Scientist: What surface does this nanobody cover on its target, the VWFD domain of human Mucin-19? Both chains are numbered sequentially, without an antibody scheme.

Target: GRCKVEGSSLTTFDGVKYNFPGNCHFLAVHNEDWSISVELRPCPSGQTGTCLNSVTLLLNSSVPVDKYVFNSDGTVTNDKIRNQGYYYSDKIQIFNASSSYLQVETYFHVKLQIQIVPVMQLYVSMPPNQFTDTVGLCGSYNNKAEDDFMSSQNILEKTSQAFANSWEMMSCPKGNPSSCI

Starting nanobody: QVQLVESGGGLVQAGGSLRLSCAASRYTFSDYGMAWFRRAPGKEREFVAAISESGSITYYADSVKGRFTISRDHAKNTVSLQMNSLRPEDTAVYYCAILLVLLRRFSERLAKYWGQGTRVTVSA

The predicted pose of the binder on its target:
Amino acid sequence: GRCKVEGSSLTTFDGVKYNFPGNCHFLAVHNEDWSISVELRPCPSGQTGTCLNSVTLLLNSSVPVDKYVFNSDGTVTNDKIRNQGYYYSDKIQIFNASSSYLQVETYFHVKLQIQIVPVMQLYVSMPPNQFTDTVGLCGSYNNKAEDDFMSSQNILEKTSQAFANSWEMMSCPKGNPSSCI
Amino acid sequence: QVQLVESGGGLVQAGGSLRLSCAASRYTFSDYGMAWFRRAPGKEREFVAAISESGSITYYADSVKGRFTISRDHAKNTVSLQMNSLRPEDTAVYYCAILLVLLRRFSERLAKYWGQGTRVTVSA
Repeated sequence: GRCKVEGSSLTTFDGVKYNFPGNCHFLAVHNEDWSISVELRPCPSGQTGTCLNSVTLLLNSSVPVDKYVFNSDGTVTNDKIRNQGYYYSDKIQIFNASSSYLQVETYFHVKLQIQIVPVMQLYVSMPPNQFTDTVGLCGSYNNKAEDDFMSSQNILEKTSQAFANSWEMMSCPKGNPSSCI
Repeated sequence: QVQLVESGGGLVQAGGSLRLSCAASRYTFSDYGMAWFRRAPGKEREFVAAISESGSITYYADSVKGRFTISRDHAKNTVSLQMNSLRPEDTAVYYCAILLVLLRRFSERLAKYWGQGTRVTVSA
């Protein structure tokens, strides 16, 4: 199974689909050694709805922490990347799989496929049975769809909106969901 | 391995002040939020205060708002908790932790690299 972030349309690892027109930064997948977060924004150019504006991959096991921001224009922000196009290390491989897709492969076999054209979309895949304790918008990858709406407060939410809002990051301004700092 | 060390605890009379410090031995604070937690005798660990990686965003438990101030010094690689107007109910072991992700609604599941704690005792 794959987690999908397609604008406001989300699909968990266990296949639960929901609509979340969020604004600002949300935790999509979290493990103690790595995390993936997404930035959701109103779509540009008068389009209605919510668009994915950036994806952040944080590799927590390294010192210093290794942070990769994948921007909607196809660029990657990281202090070790000087040339756009591709980057290879013992921890991560980042390359253009096509003119429209950026591929990210980690040494622990978590993969991100990031569509850039025509609009940013995120697809996250993981080995089955390796990361069953993950949390976030993507739910847990444990073959139990009934617990996919477990909030950050360990409350099984009745609505996808309450569940997804519990994963809002502190970098988002309090009481102003349309802006982030 | 990341190692956090808390210091600054001690015995103080009600109304007094203490300043706790948290230092990392092999960790840079620039990429992480930090939080203070406490555990009173016979109680579960509870959140006290958190600070973002940049230091621009702080958050406090209602029980300590207006009395405690969290701050960080990137040059010294430390996070501090200034505790003023201390009360007997503030008596606890205080722990710092790295927040791998800082959510608006605090979640202990996102805290990592806990220190061993520093004891604060507030006498009546």

Colleague: It covers the target's strand residues Leu27 and His30, helical Ser166 and Trp167, and loops around Glu32, Asn60, Gln153 and Met170, mostly with CDR3. All structures and binding effects here are computed predictions, not experimental findings.

Scientist: What happens with Leu102→Trp, Leu103→Met and Leu110→His together in CDR3?

Colleague: That mutant is predicted to bind far worse than the start. Originally, binder Leu102 touches target Met170, Leu103 meets target Leu27, Trp167 and Met169, and Leu110 meets target Leu27 and His30. The mutant cannot be placed reliably. Disrupted nonpolar packing is plausible, but no single mutation can be blamed.

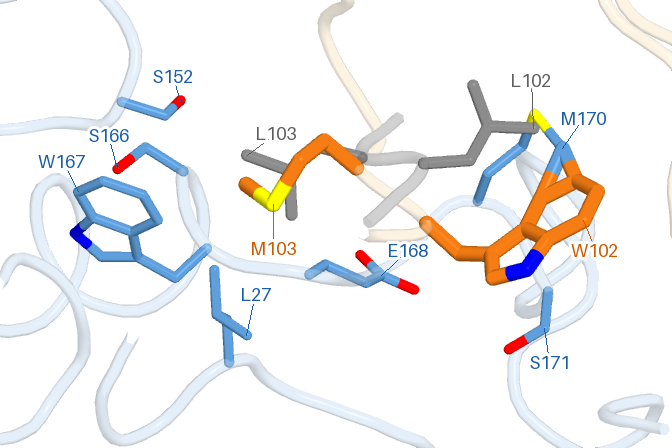
Leu103→Met and Leu102→Trp near target Leu27, Trp167 and Met170, with old side chains gray, new ones orange and target residues blue. In every panel, a dashed line is a polar contact in that particular model; the discussion ignores those that don't recur across predictions.

Scientist: And Ser107→Leu, in the same loop?

Colleague: It is expected to hurt, so the start remains the running best. Serine hydrogen-bonds to the backbone of target Ser152, whereas leucine rests against Ser152 and Trp167. Neighboring binder Phe106 also loses its backbone bond to target Gln153. The added packing apparently cannot replace these polar links.

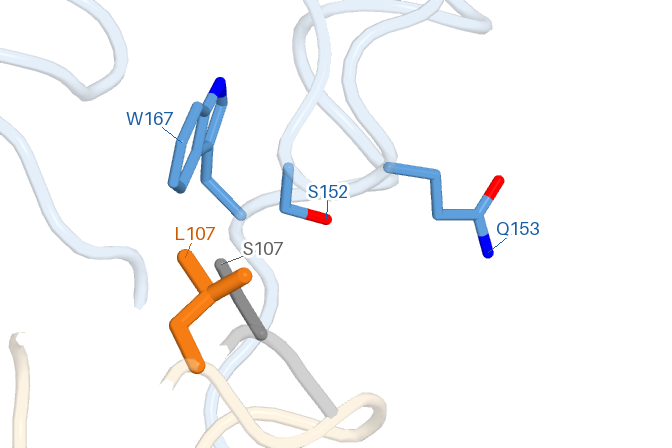
Ser107→Leu beside target Ser152, Gln153 and Trp167.

Scientist: What about Arg109→Asn, further along CDR3?

Colleague: It is predicted to bind about equally well, and arginine stays. Either side chain hydrogen-bonds to target Asn154, which suggests that this contact needs no positive charge.

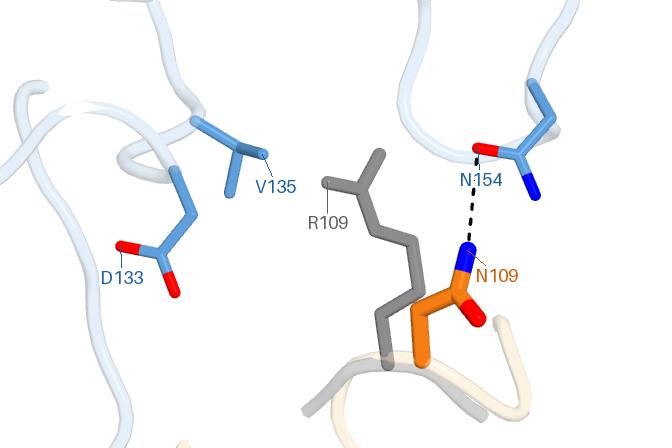
Arg109→Asn with target Asp133, Val135 and Asn154.

Scientist: How do Leu103→Tyr, Phe106→His and Ser107→His fare in CDR3?

Colleague: They are strongly disfavored by the calculation. With no trustworthy pose, the new contacts are unknown. The set alters the leucine lying against target Leu27, Trp167 and Met169, plus two residues bonded to target Ser152 and Gln153, so several supports may fail together.

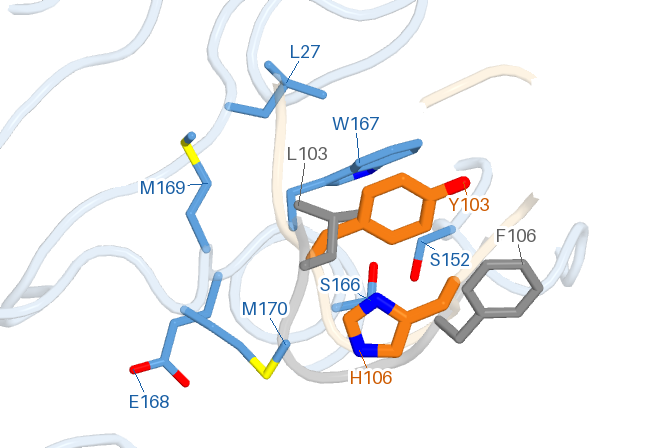
Leu103→Tyr and Phe106→His near target Leu27, Trp167 and Met170.

Scientist: Suppose CDR3 takes Arg105→Leu, Leu110→Ile and Lys112→Ile.

Colleague: This mutant is predicted to bind much more tightly and becomes the running best. Binder Leu105 keeps arginine's backbone bond to target Gln153 and its packing against Gln153 and Ser166. Ile110 leaves target Leu27 but adds a backbone bond to His30. Ile112 still touches target Glu32, giving up lysine's hydrogen bond there and its salt bridge to Asp33. Binder Leu100 also gains contact with target Leu58 and Val65. Shedding two flexible, charged side chains may make burial cheaper, but the credit belongs to the set.

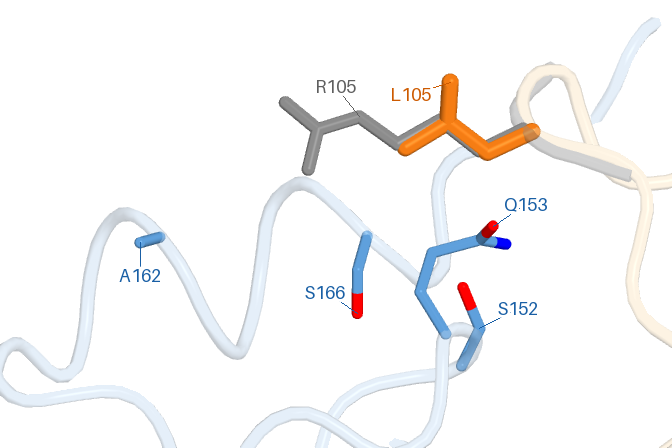
Arg105→Leu beside target Gln153 and Ser166.

Scientist: On that background, what does Val101→Tyr do in CDR3?

Colleague: It is expected to reduce affinity sharply. Valine sits against target Leu27 and Met169. Tyrosine keeps both, reaches Ser35 and Leu58, and hydrogen-bonds to His30. However, binder Leu100 loses target His30, and binder Tyr32 loses its bond to target Asn60. The large ring may make its contacts at its neighbors' expense.

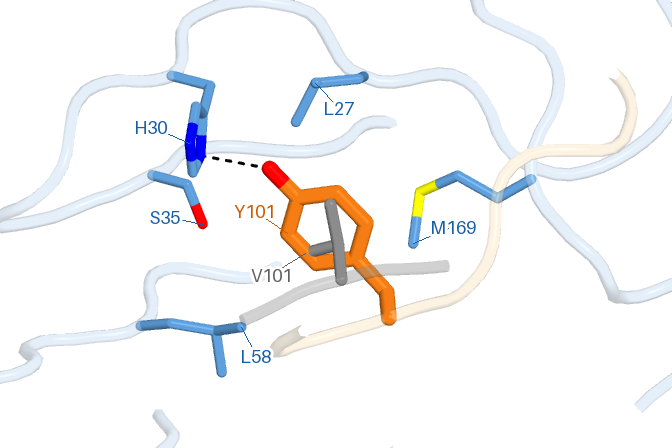
Val101→Tyr among target Leu27, His30, Ser35, Leu58 and Met169.

Scientist: And the CDR3 combination Leu100→Ser, Val101→Ser and Ile112→His?

Colleague: It is predicted to bind worse. Binder Ser100 hydrogen-bonds to target Asn60, and Ser101 and His112 to target His30. But position 100 no longer covers target His30, Leu58 and Val65, and position 101 loses Met169. Hydrogen bonds, which compete with water, seem a poor exchange for that cover.

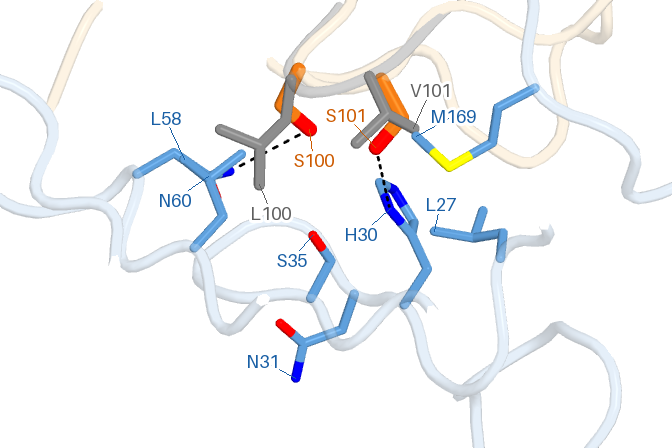
Leu100→Ser and Val101→Ser near target His30, Leu58, Asn60 and Met169.

Scientist: What about Val101→Ile alone?

Colleague: The calculation disfavors it. Isoleucine retains target Leu27 and Met169 and adds Leu58, while binder Arg104 loses its contacts with target Cys172 and Lys174. Taken with tyrosine, this suggests that extra bulk here unsettles the loop.

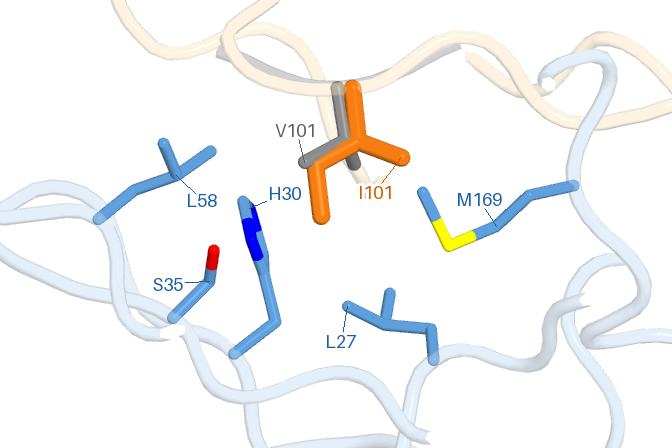
Val101→Ile with target Leu27, Leu58 and Met169.

Scientist: How does Leu103→Asn, in CDR3, come out?

Colleague: It is predicted to bind far more weakly, and no dependable pose emerges. Asparagine is close to leucine in size but polar, so it probably suits the hydrophobic patch of target Leu27, Trp167 and Met169 badly. This mutant isolates position 103 as sensitive.

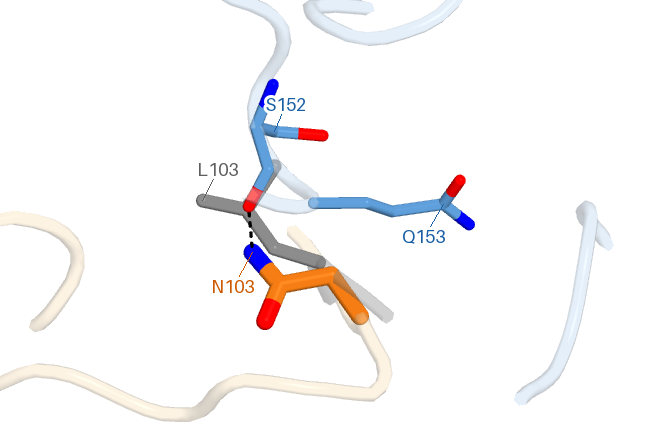
Leu103→Asn near target Ser152 and Gln153, with the old binder overlaid on the new pose.

Scientist: What of Leu105→Pro, Ile110→Pro and Ile112→Leu, all in CDR3?

Colleague: Together they are expected to hurt greatly. Binder Pro105 keeps the backbone bond to target Gln153, and Leu112 touches target Glu32 and Asn60. Pro110, however, only grazes target His30, and the backbone bond there is gone. Proline lacks an amide hydrogen and restricts the backbone, which could explain this, though the mutations aren't separated.

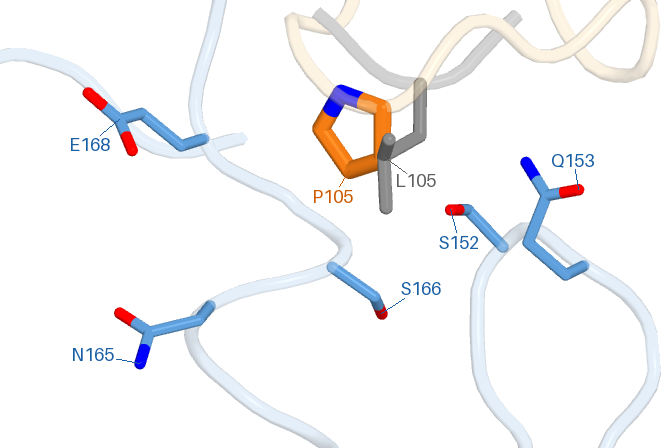
Leu105→Pro beside target Gln153 and Ser166.

Scientist: And consecutive CDR3 mutations, Leu103→Arg, Arg104→Glu and Leu105→Tyr?

Colleague: They are heavily disfavored by the calculation, and the binder's placement is uncertain. Judging from the old contacts, they would bring a charge to the hydrophobic patch around target Trp167 and put an acid where binder Arg104 pairs with target Glu168. Either could contribute, as could the tyrosine.

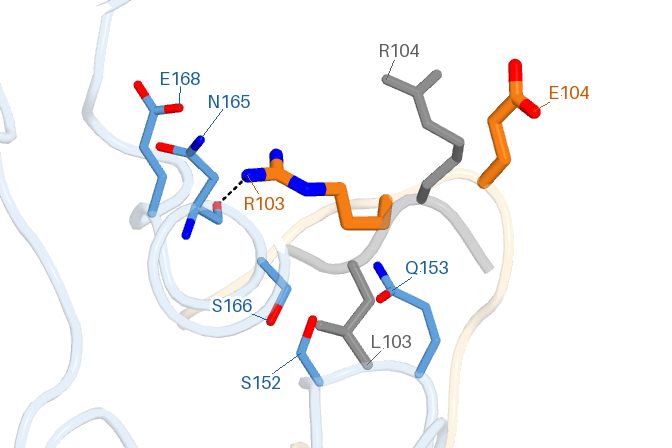
Leu103→Arg and Arg104→Glu near target Ser166 and Glu168, with the old binder overlaid on the new pose.

Scientist: What does Arg104→Glu do by itself?

Colleague: It is expected to reduce affinity, though less than the triple mutant. The backbone bond with target Glu168 survives, but the salt bridge gives way to two nearby negative charges. The side chain also bonds to the backbone of target Ser171 instead of Cys172. Repulsion is a likely cost.

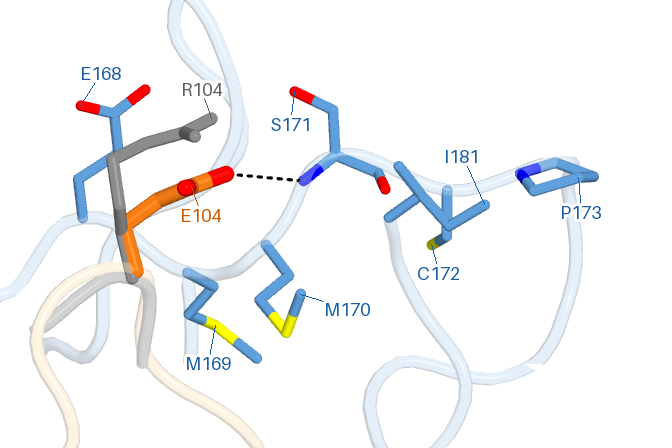
Arg104→Glu with target Glu168, Met170, Ser171 and Cys172.

Scientist: How about Leu102→Phe, in that stretch of CDR3?

Colleague: It is predicted to bind slightly better and is carried forward. In the running best, leucine offers just a backbone bond with target Met170. Phenylalanine preserves that and also lies against the methionine. Aromatic rings pair well with its polarizable sulfur, which may account for the small gain.

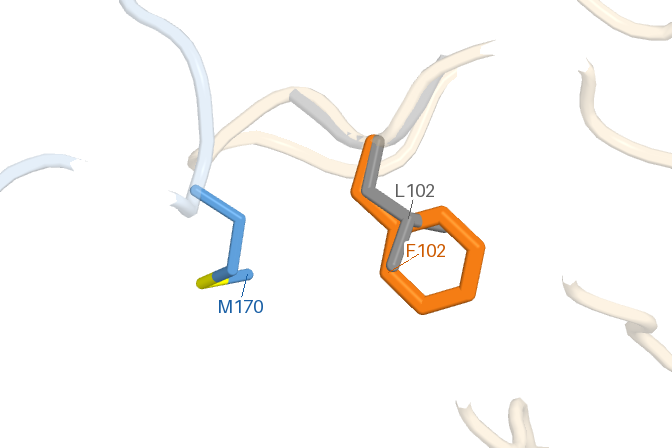
Leu102→Phe beside target Met170.

Scientist: And the binder's Tyr27→Leu, in CDR1?

Colleague: That is expected to help, and it joins the running best. Tyrosine touches target Val63, whereas leucine has no consistent partner on the target, and binder Asp31 loses target Pro64. The contacts don't explain the improvement.

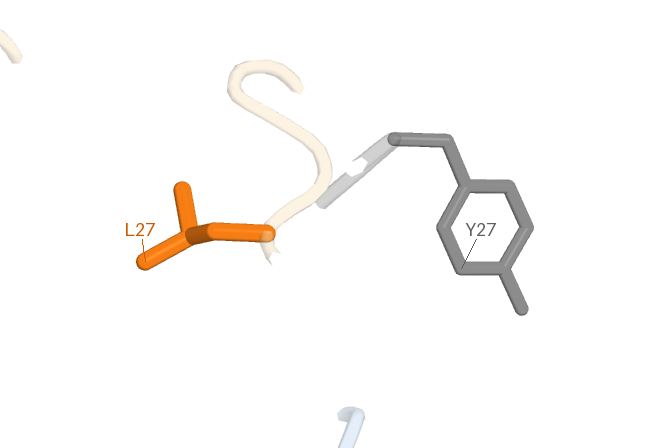
The binder's Tyr27→Leu, with the old binder overlaid on the new pose and no target residue near enough to draw.

Scientist: What happens with Tyr113→Pro, at the end of CDR3?

Colleague: The mutant is predicted to bind much worse. Tyrosine's hydrogen bond to target Asn60 disappears, and proline makes no lasting contact. Binder Tyr32 also loses its bond to Asn60, and both it and Leu100 part from target Val65, so the disturbance seems to spread across this patch.

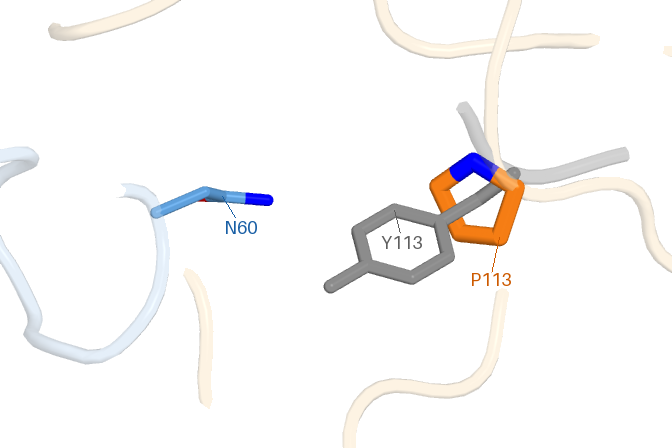
Tyr113→Pro near target Asn60.

Scientist: Take Tyr32→His in CDR1, with Leu100→Asn and Glu108→Ile in CDR3.

Colleague: This set is disfavored by the calculation. Binder His32 stays against target Val65 but lacks tyrosine's bond to Asn60. Binder Asn100 bonds to target Asn60 but gives up leucine's packing, including His30, Leu58 and Val65. Position 108 has little contact either way. Lost nonpolar cover is again a possible cause.

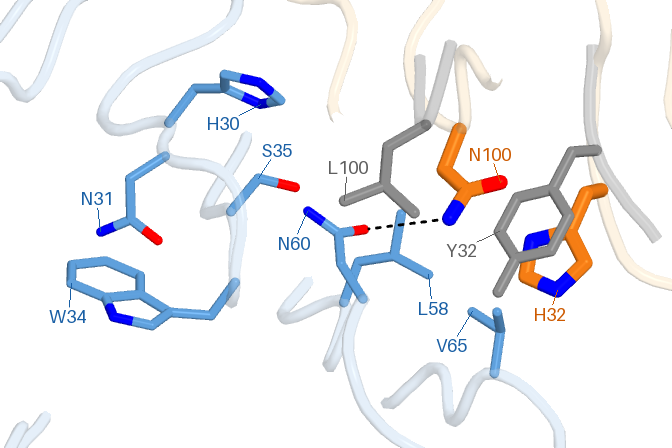
Leu100→Asn and Tyr32→His among target His30, Leu58, Asn60 and Val65.

Scientist: What about Phe106→Leu in CDR3?

Colleague: It is predicted to bind more weakly. Phenylalanine touches target Met170 and makes a backbone bond to Gln153, while leucine merely brushes Gln153. Binder Phe102 loses its packing against Met170 too, hinting that the two rings cooperate around that methionine.

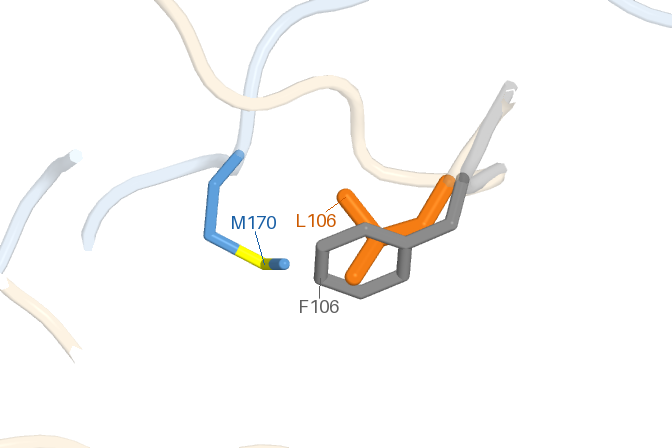
Phe106→Leu beside target Met170.

Scientist: And Leu100→Pro, Leu105→Gly and Ile110→Leu, across CDR3?

Colleague: They are expected to hurt, and the binder shifts on the target. Its Pro100 misses target Leu58 and Val65, and Gly105 holds target Gln153 by the backbone alone. Leu110 keeps target His30 and adds Leu27. Reduced packing and altered loop flexibility may outweigh that addition.

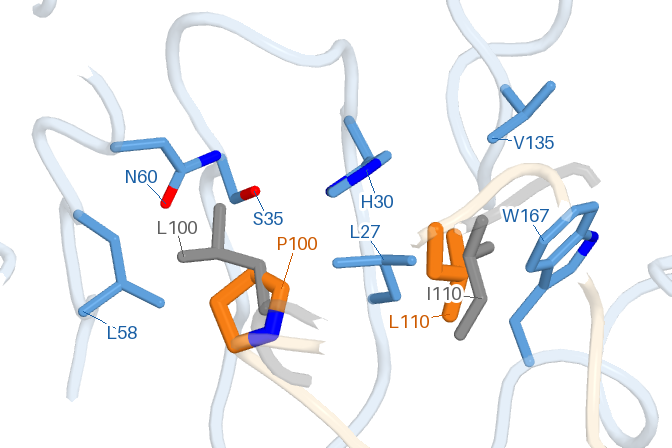
Leu100→Pro and Ile110→Leu near target Leu27, His30, Leu58 and Asn60.

Scientist: How does Tyr59→Leu fare in CDR2?

Colleague: It is expected to reduce affinity. Both side chains touch target Met170, but with leucine, binder Phe106 loses that methionine and Leu105 stops packing against target Gln153. Tyrosine may help position CDR3.

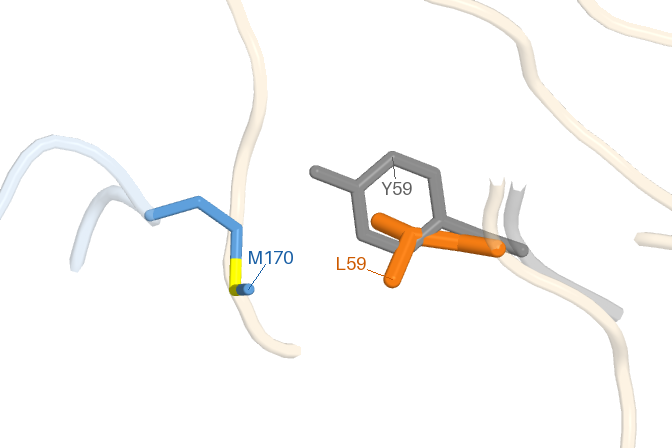
Tyr59→Leu beside target Met170.

Scientist: Which design is best overall?

Colleague: The one carrying Tyr27→Leu, Leu102→Phe, Arg105→Leu, Leu110→Ile and Lys112→Ile. It is predicted to bind far better than the start, with a confidently modelled interface.

Its sequence: QVQLVESGGGLVQAGGSLRLSCAASRLTFSDYGMAWFRRAPGKEREFVAAISESGSITYYADSVKGRFTISRDHAKNTVSLQMNSLRPEDTAVYYCAILLVFLRLFSERIAIYWGQGTRVTVSA

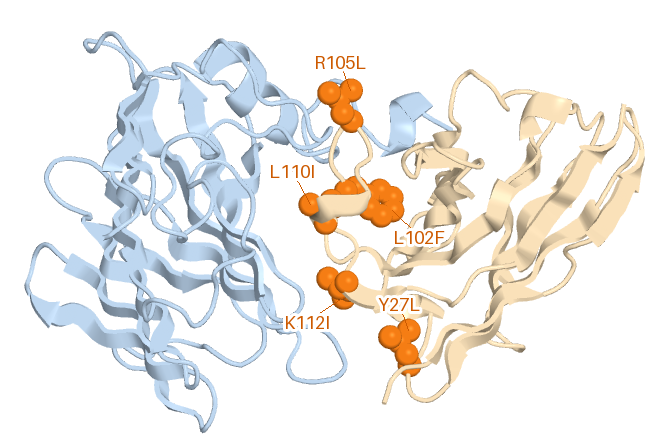
The final complex, with the target pale blue, the binder pale orange and side chains that differ from the start as orange spheres.

Scientist: So what does this target want from a binder?

Colleague: The predictions favor a closely fitted, nonpolar CDR3. Binder Leu103 covers target Leu27, Trp167 and Met169, with a compact Val101 alongside, and binder Leu100 spans target His30, Leu58, Asn60 and Val65. Aromatic side chains at binder positions 59, 102 and 106 surround target Met170. Binder Leu105, Ile110 and Ile112 are favored as a group.

Around that core, they favor specific polar partners: binder Arg104 for target Glu168, Ser107 for target Ser152, and Tyr32 and Tyr113 for target Asn60. Backbone bonds to target His30, Gln153, Glu168 and Met170 fasten the loop, while binder position 109 accepts arginine or asparagine.

They disfavor a polar residue at binder position 103, extra bulk at 101, an acid at 104, leucine at 107 and proline at 113. Polar residues at 100 and other CDR3 prolines also look unfavorable, though only combinations support that. Added contacts are no guarantee of better predicted binding when they displace existing ones.